# Minibinder interface with a TACK group Mrr domain protein

The target is a restriction endonuclease type IV Mrr domain-containing protein from the TACK group.

Target sequence: MDKGHMPSSYVKGRKFEYTVRAKFAKHGYLSIRASSSKGTPKGQHPLDIVAIKNGKVIMVECKMQREKITLQLLKEMEELGEKYGVNTVIVHSNSRITCIIVHDKDGIVNDMKNIFEEVKIAKIFNGGYELIEVK

Starting binder: QSELDKKYNFTDPKLKELYRRLKKAVKDNDDREMAEVLLEAKRIGGKAFEKIFDAFLDLQLAKKQ

Structure prediction before any mutation:
């Protein structure tokens, strides 16, 4: 069956992930797609992409729809970053492709500004969060 | 480090070798080798990737301390 004319939300999400990987690759990151349908680390971690450059490791979650970015996801990404000492970001699309830095271990702000159209930093509170735009 | 070696004392020769390569790659900040090890684990299968990726994360943590 040919699903190319009416792609499922799974296919659309995979295309967004490829777009995000391409942006990292254009700026010198080696990127690995970590997600799959079964038996992936994503079952225990919110993770689509691992991007690596100069020993900096960035765990990337792609949420094509901004409304899928919840407080729980942000907490999970922050906890992942703190637990393992790695950078964590969420990348989403609205009118622009936006990178939300959740955990910044290695000073990745300037790299993200070079890669993505918009960059924000997540500040997580008990019961809420704030996204602070990086100019 | 000896605690990680105990935790990741794989009996499968392929995983054992991938863990050895991964330790050196993380220590040396060898981006390409890190990526190659992760990709090789993925080619073996989802369970192999899960184990090697957990090791990768633990090695990242140990390096940052």
């Amino acid at each position: 069956m040919d699903k190319g004319h009416m792609p499922s939300s799974y296919v659309k999400g995979r295309k967004f992930e490829y777009t995000v990987r391409a942006k990292f690759a254009k700026h010198g990151y080696l990127s690995i797609r970590a997600s799959s349908s079964k038996g992936t680390p994503k079952g225990q971690h919110p993770l689509d992409i691992v991007a690596i450059k100069n020993g900096k490791v960035i765990m990337v979650e792609c949420k094509m729809q901004r409304e899928k970015i919840t407080l729980q996801l942000l907490k999970e990404m922050e906890e992942l970053g703190e637990k393992y000492g790695v950078n964590t970001v969420i990348v989403h699309s609205n009118s622009r492709i936006t990178c939300i830095i959740v955990h910044d271990k290695d000073g990745i702000v300037n790299d993200m500004k070079n890669i993505f159209e918009e960059v924000k930093i997540a500040k997580i509170f008990n019961g809420g969060y704030e996204l602070i735009e990086v100019k | 480090q000896s605690e990680l070696d105990k935790k990741y004392n794989f009996t499968d020769p392929k995983l054992k070798e991938l863990y050895r390569r991964l330790k050196k790659a993380v220590k040396d900040n060898d981006d390409r080798e890190m990526a190659e090890v992760l990709l090789e684990a993925k080619r073996i299968g989802g369970k192999a990737f899960e184990k090697i990726f957990d090791a990768f994360l633990d090695l990242q943590l140990a390096k940052k301390q």

All structures and outcomes here are computed predictions, and none is a laboratory measurement.

## Leucines of binder helices 3 and 4

Trial 1 makes the change L38E in helix 3, where the leucine rests against target I32. The result is a large predicted loss against the starting design, which stays the incumbent. The variant cannot be placed reliably on the target, probably because a carboxylate is costly to bury against an isoleucine that offers it no polar partner.

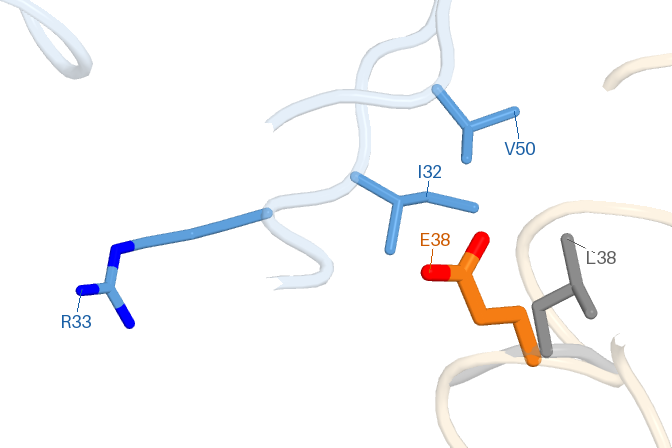
L38E laid onto the earlier pose near target I32, R33 and V50, with the old side chain gray, the new one orange and target residues blue. Only one of the repeated predictions is pictured each time, with dashes for its possible hydrogen bonds; some don't hold up in repeat predictions, and the text doesn't count them.

Trial 2 tries L57G in helix 4, at a leucine that touches target M59 and Y84. It underperforms in silico, and its binding mode is uncertain. Glycine removes the nonpolar side chain and also tends to loosen a helix, so either effect could be responsible.

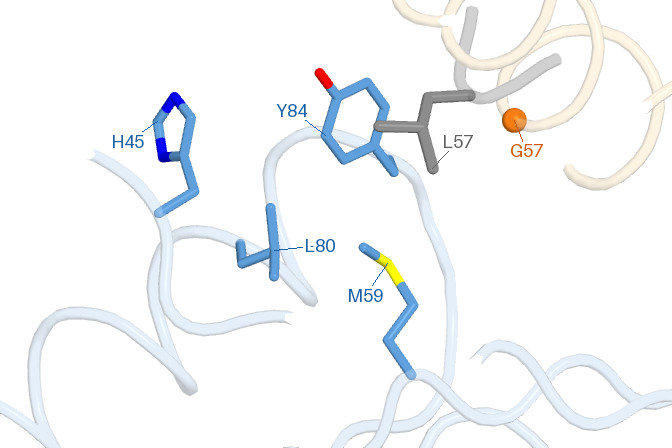
L57G with target H45, M59, L80 and Y84.

Trial 3 moves one turn along to L61W. The leucine lies against target K83 and Y84, and its backbone hydrogen bonds to that of Y84. The change brings a predicted loss, with no dependable model of the complex. The indole ring may be too bulky for this spot.

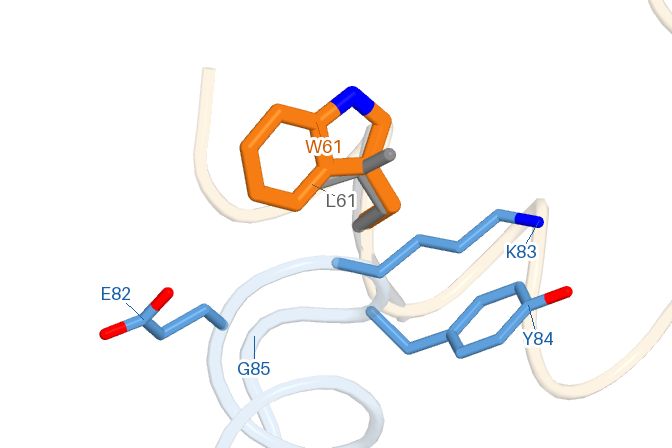
L61W with target E82, K83, Y84 and G85.

## Binder D31 and the phenylalanines of helix 4

Trial 4 introduces D31P in helix 3. The aspartate sits against target I52, K53 and N54 and hydrogen bonds to the backbone of the target loop at N54 and G55. The variant underperforms in silico and finds no convincing position on the target. Proline has no polar side chain to reproduce those bonds, which is a likely cause.

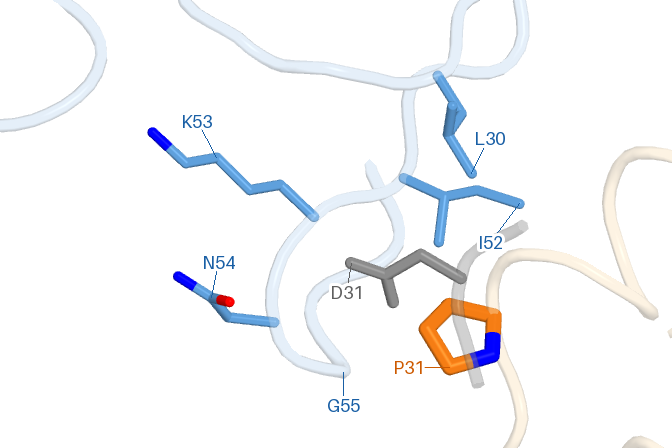
D31P with target L30, I52, K53, N54 and G55.

Trial 5 tests F53I in helix 4, where the ring covers target P41, L47, V50 and M59. The prediction is about level, and the incumbent stays. Isoleucine only grazes target L47 and V50, while binder N29 loses touch with target G55 and binder Q60 with target V57. The contacts do not explain why this thinner interface fares as well.

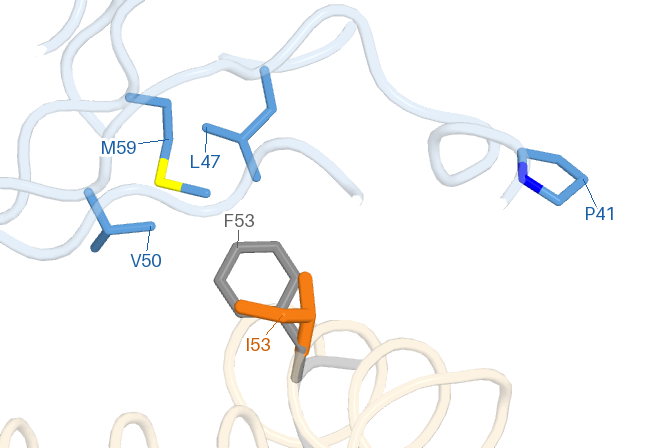
F53I with target P41, L47, V50 and M59.

In trial 6, F56G replaces a helix 4 ring that leans on target V57. A predicted loss follows, and the binder's placement becomes unclear. As at binder position 57, glycine probably costs both hydrophobic contact and helix stability.

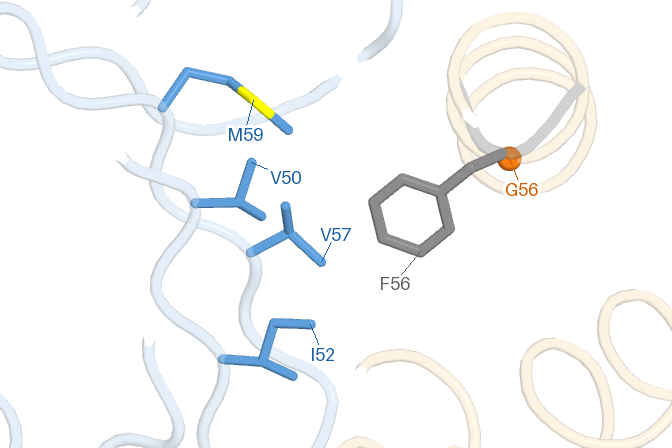
F56G laid onto the earlier pose, with target V50, I52, V57 and M59.

Trial 7 makes the change D31H, at the aspartate that bonds to the backbone of target N54 and G55. Histidine underperforms in silico, leaving no trustworthy contacts to inspect. Although it can form hydrogen bonds, its larger ring may not present them where the loop needs them.

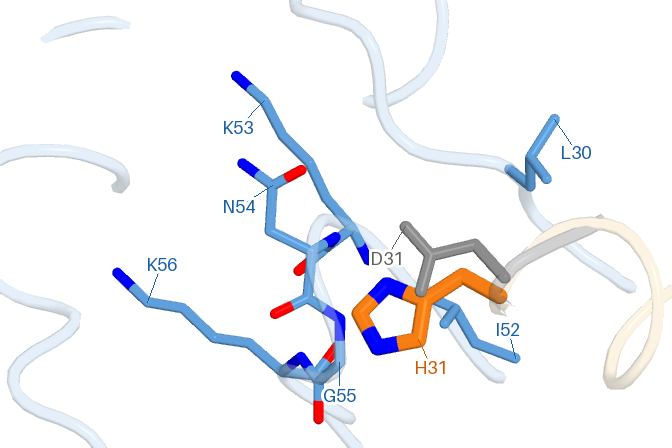
D31H laid onto the earlier pose, with target L30 and I52 through K56.

Trial 8 tries D31Q at the same contact with target I52 through G55. The outcome is a predicted loss, again without a well-defined complex. Glutamine is polar but longer and uncharged. Taken together, the three replacements suggest that aspartate's short reach and carboxylate suit this stretch of target backbone.

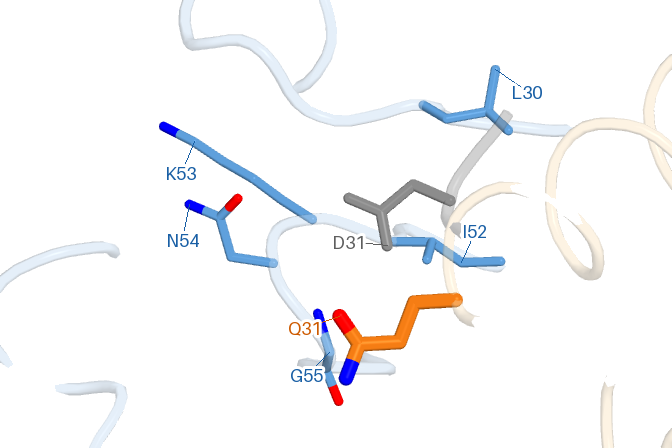
D31Q with target L30, I52, K53, N54 and G55.

## Target I32 and the K105–D106 loop

Trial 9 makes the change L39K in helix 3, where the leucine touches target I32. It outperforms the incumbent in silico by a wide margin and is carried forward. Lysine still lies against I32, so the contacts alone do not account for the gain. One possibility is that the position is partly exposed, suiting a side chain whose carbon stem meets the target while its polar tip stays in water.

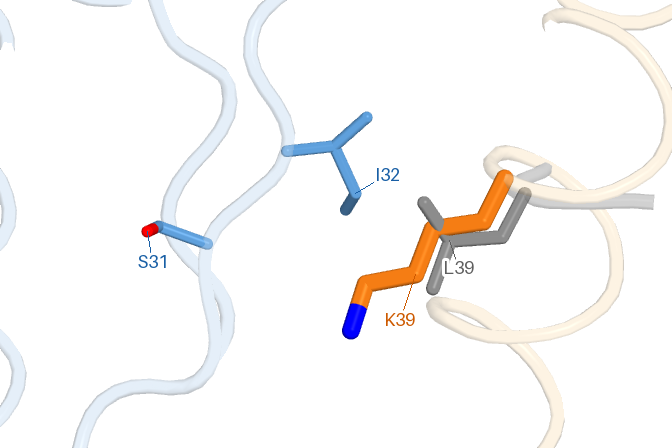
L39K with target S31 and I32.

Trial 10 adds K64D near the end of helix 4. In the L39K incumbent, K64 runs alongside target K105 and forms a salt bridge with target D106. Reversing the charge gives a predicted loss. The aspartate makes its own salt bridge, with target K105, but apparently this is no substitute. Its shorter reach, or a negative charge close to target D106, may be the drawback.

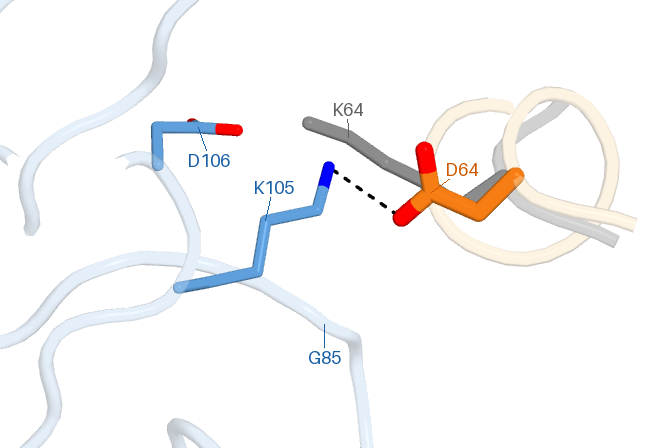
K64D with target G85, K105 and D106.

Trial 11 tests K39Q, replacing the lysine that rests on target I32. The two designs are roughly tied in silico, so lysine stays. Glutamine only brushes I32 and carries no charge. This suggests that the gain from L39K owes more to exchanging leucine for a polar residue than to positive charge or close packing.

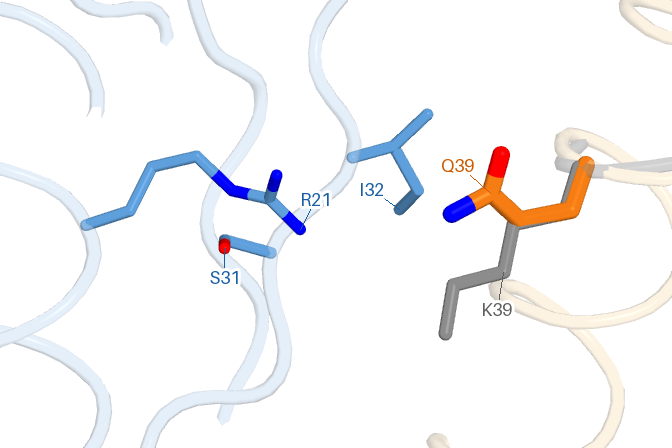
K39Q with target R21, S31 and I32.

Trial 12 tries K64R, at the lysine that contacts target K105 and pairs with target D106. The change yields a predicted gain, making L39K/K64R the incumbent. Arginine keeps both interactions, and it also lies against target G85 and hydrogen bonds to its backbone. The broad guanidinium group probably helps by serving an acid and a backbone carbonyl at once.

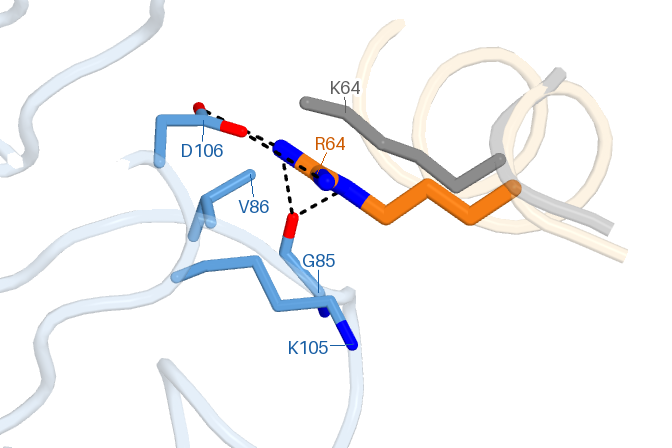
K64R with target G85, V86, K105 and D106.

## Binder helix 4 along target Y84 to V86

Trial 13 introduces Q60F, where the glutamine lies across target V57 and V86. The variant underperforms in silico. Phenylalanine touches the same valines, but binder M34 loses its contact with target I52, and binder R64 its contact with target K105. The ring looks chemically suited to the valines, yet its bulk may shift the binder enough to loosen other parts of the interface.

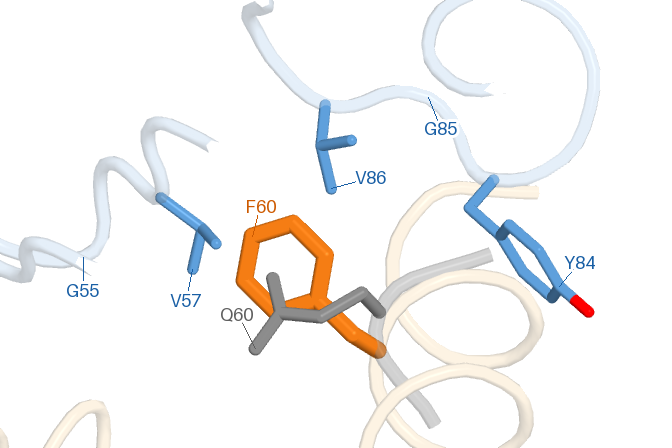
Q60F with target G55, V57, Y84, G85 and V86.

Trial 14 makes the change L61A, at a leucine that in this incumbent touches target Y84. There is no clear predicted difference, and leucine is retained. Alanine still meets Y84, and a hydrogen bond forms between their backbones. Most of the leucine side chain therefore seems dispensable.

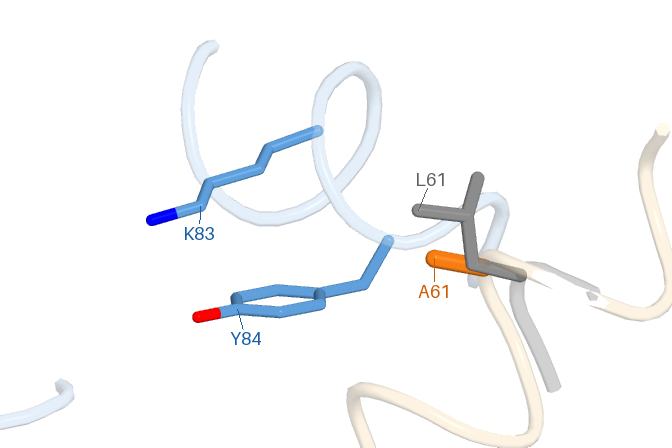
L61A with target K83 and Y84.

Trial 15 applies the same substitution one turn earlier, L57A, where the leucine contacts target M59 and Y84. The predicted loss is large, and the binder no longer has a reliable placement. Alanine favors helices, so the missing hydrophobic bulk is a better explanation than flexibility for the losses with both L57A and L57G.

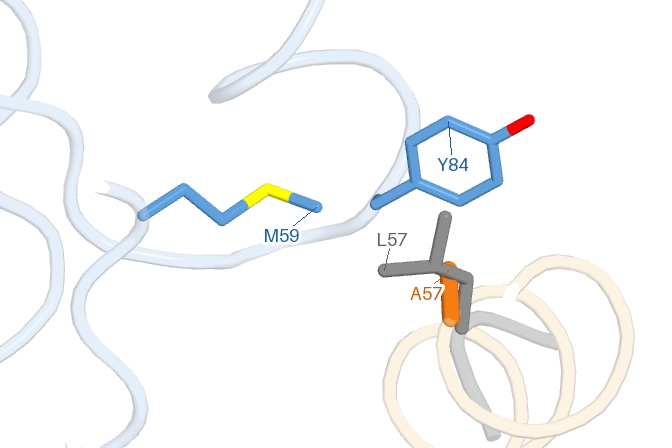
L57A with target M59 and Y84.

Trial 16 tests R64M. The arginine touches target G85 and K105, hydrogen bonds to the G85 backbone and forms a salt bridge with target D106. Methionine underperforms in silico. It stays against G85 and K105 but makes neither polar interaction, and binder Q60 parts from target V57. Length alone appears insufficient without a positively charged tip.

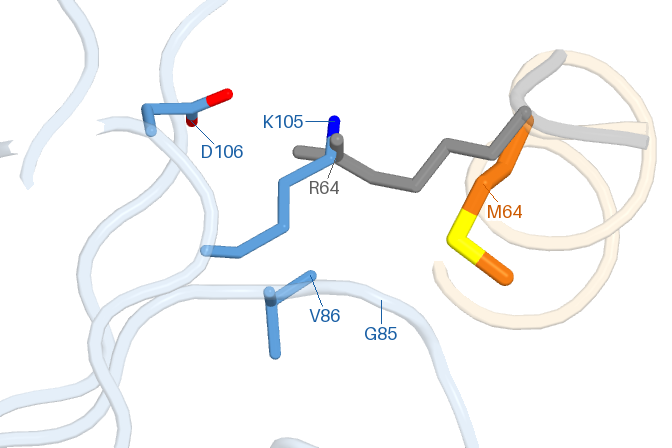
R64M with target G85, V86, K105 and D106.

Trial 17 tries L61Q, at the leucine beside target Y84. The result is a predicted loss. Glutamine still touches Y84, so the contacts give no clear reason. Since alanine is tolerated and tryptophan is not, the site may prefer a nonpolar side chain of modest size.

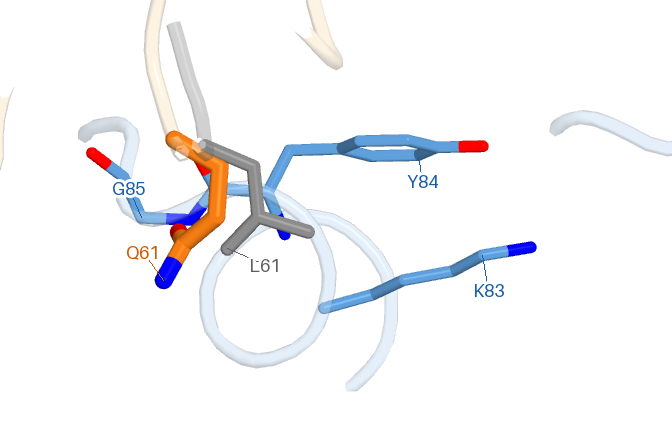
L61Q with target K83, Y84 and G85.

## The whole interface

The best design overall is L39K/K64R, which far outperforms the starting binder in silico and has a confidently predicted interface.

Final binder: QSELDKKYNFTDPKLKELYRRLKKAVKDNDDREMAEVLKEAKRIGGKAFEKIFDAFLDLQLAKRQ

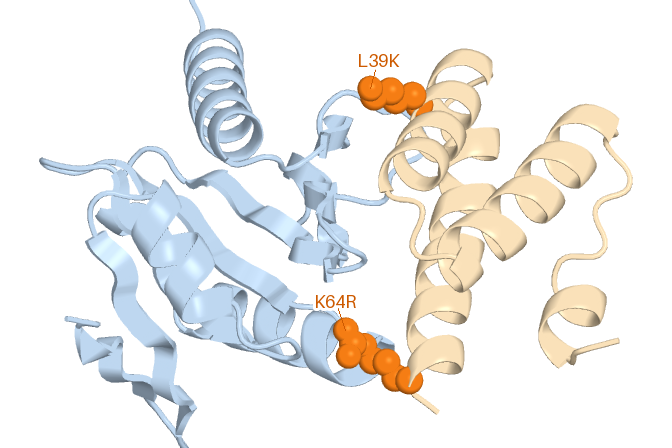
The final complex, with the target pale blue, the binder pale orange and the side chains changed by L39K/K64R as orange spheres.

The predictions favor a binder that lays hydrophobic side chains from two helices across the target's strands and neighboring Y84. The best-supported anchors are binder L38 on target I32, binder L57 on target M59 and Y84, and binder F56 on target V57. Binder position 53 tolerates isoleucine in place of phenylalanine, and position 61 accepts leucine or alanine.

Around this core, the predictions favor particular polar residues. Binder position 31 does best with aspartate, which bonds to the backbone of target N54 and G55. Position 39 prefers lysine or glutamine to leucine, even though it faces target I32. Position 64 favors a long, positive side chain, with arginine ahead of lysine and reaching both target D106 and the backbone of target G85.

The predictions argue against an acid at binder position 38, against cutting back the side chains at 56 or 57, and against replacing D31 or removing the positive charge at 64. They also disfavor aromatic bulk at 60 or 61 and glutamine at 61, so a nonpolar neighbor on the target is not by itself a reason to use a larger hydrophobic residue.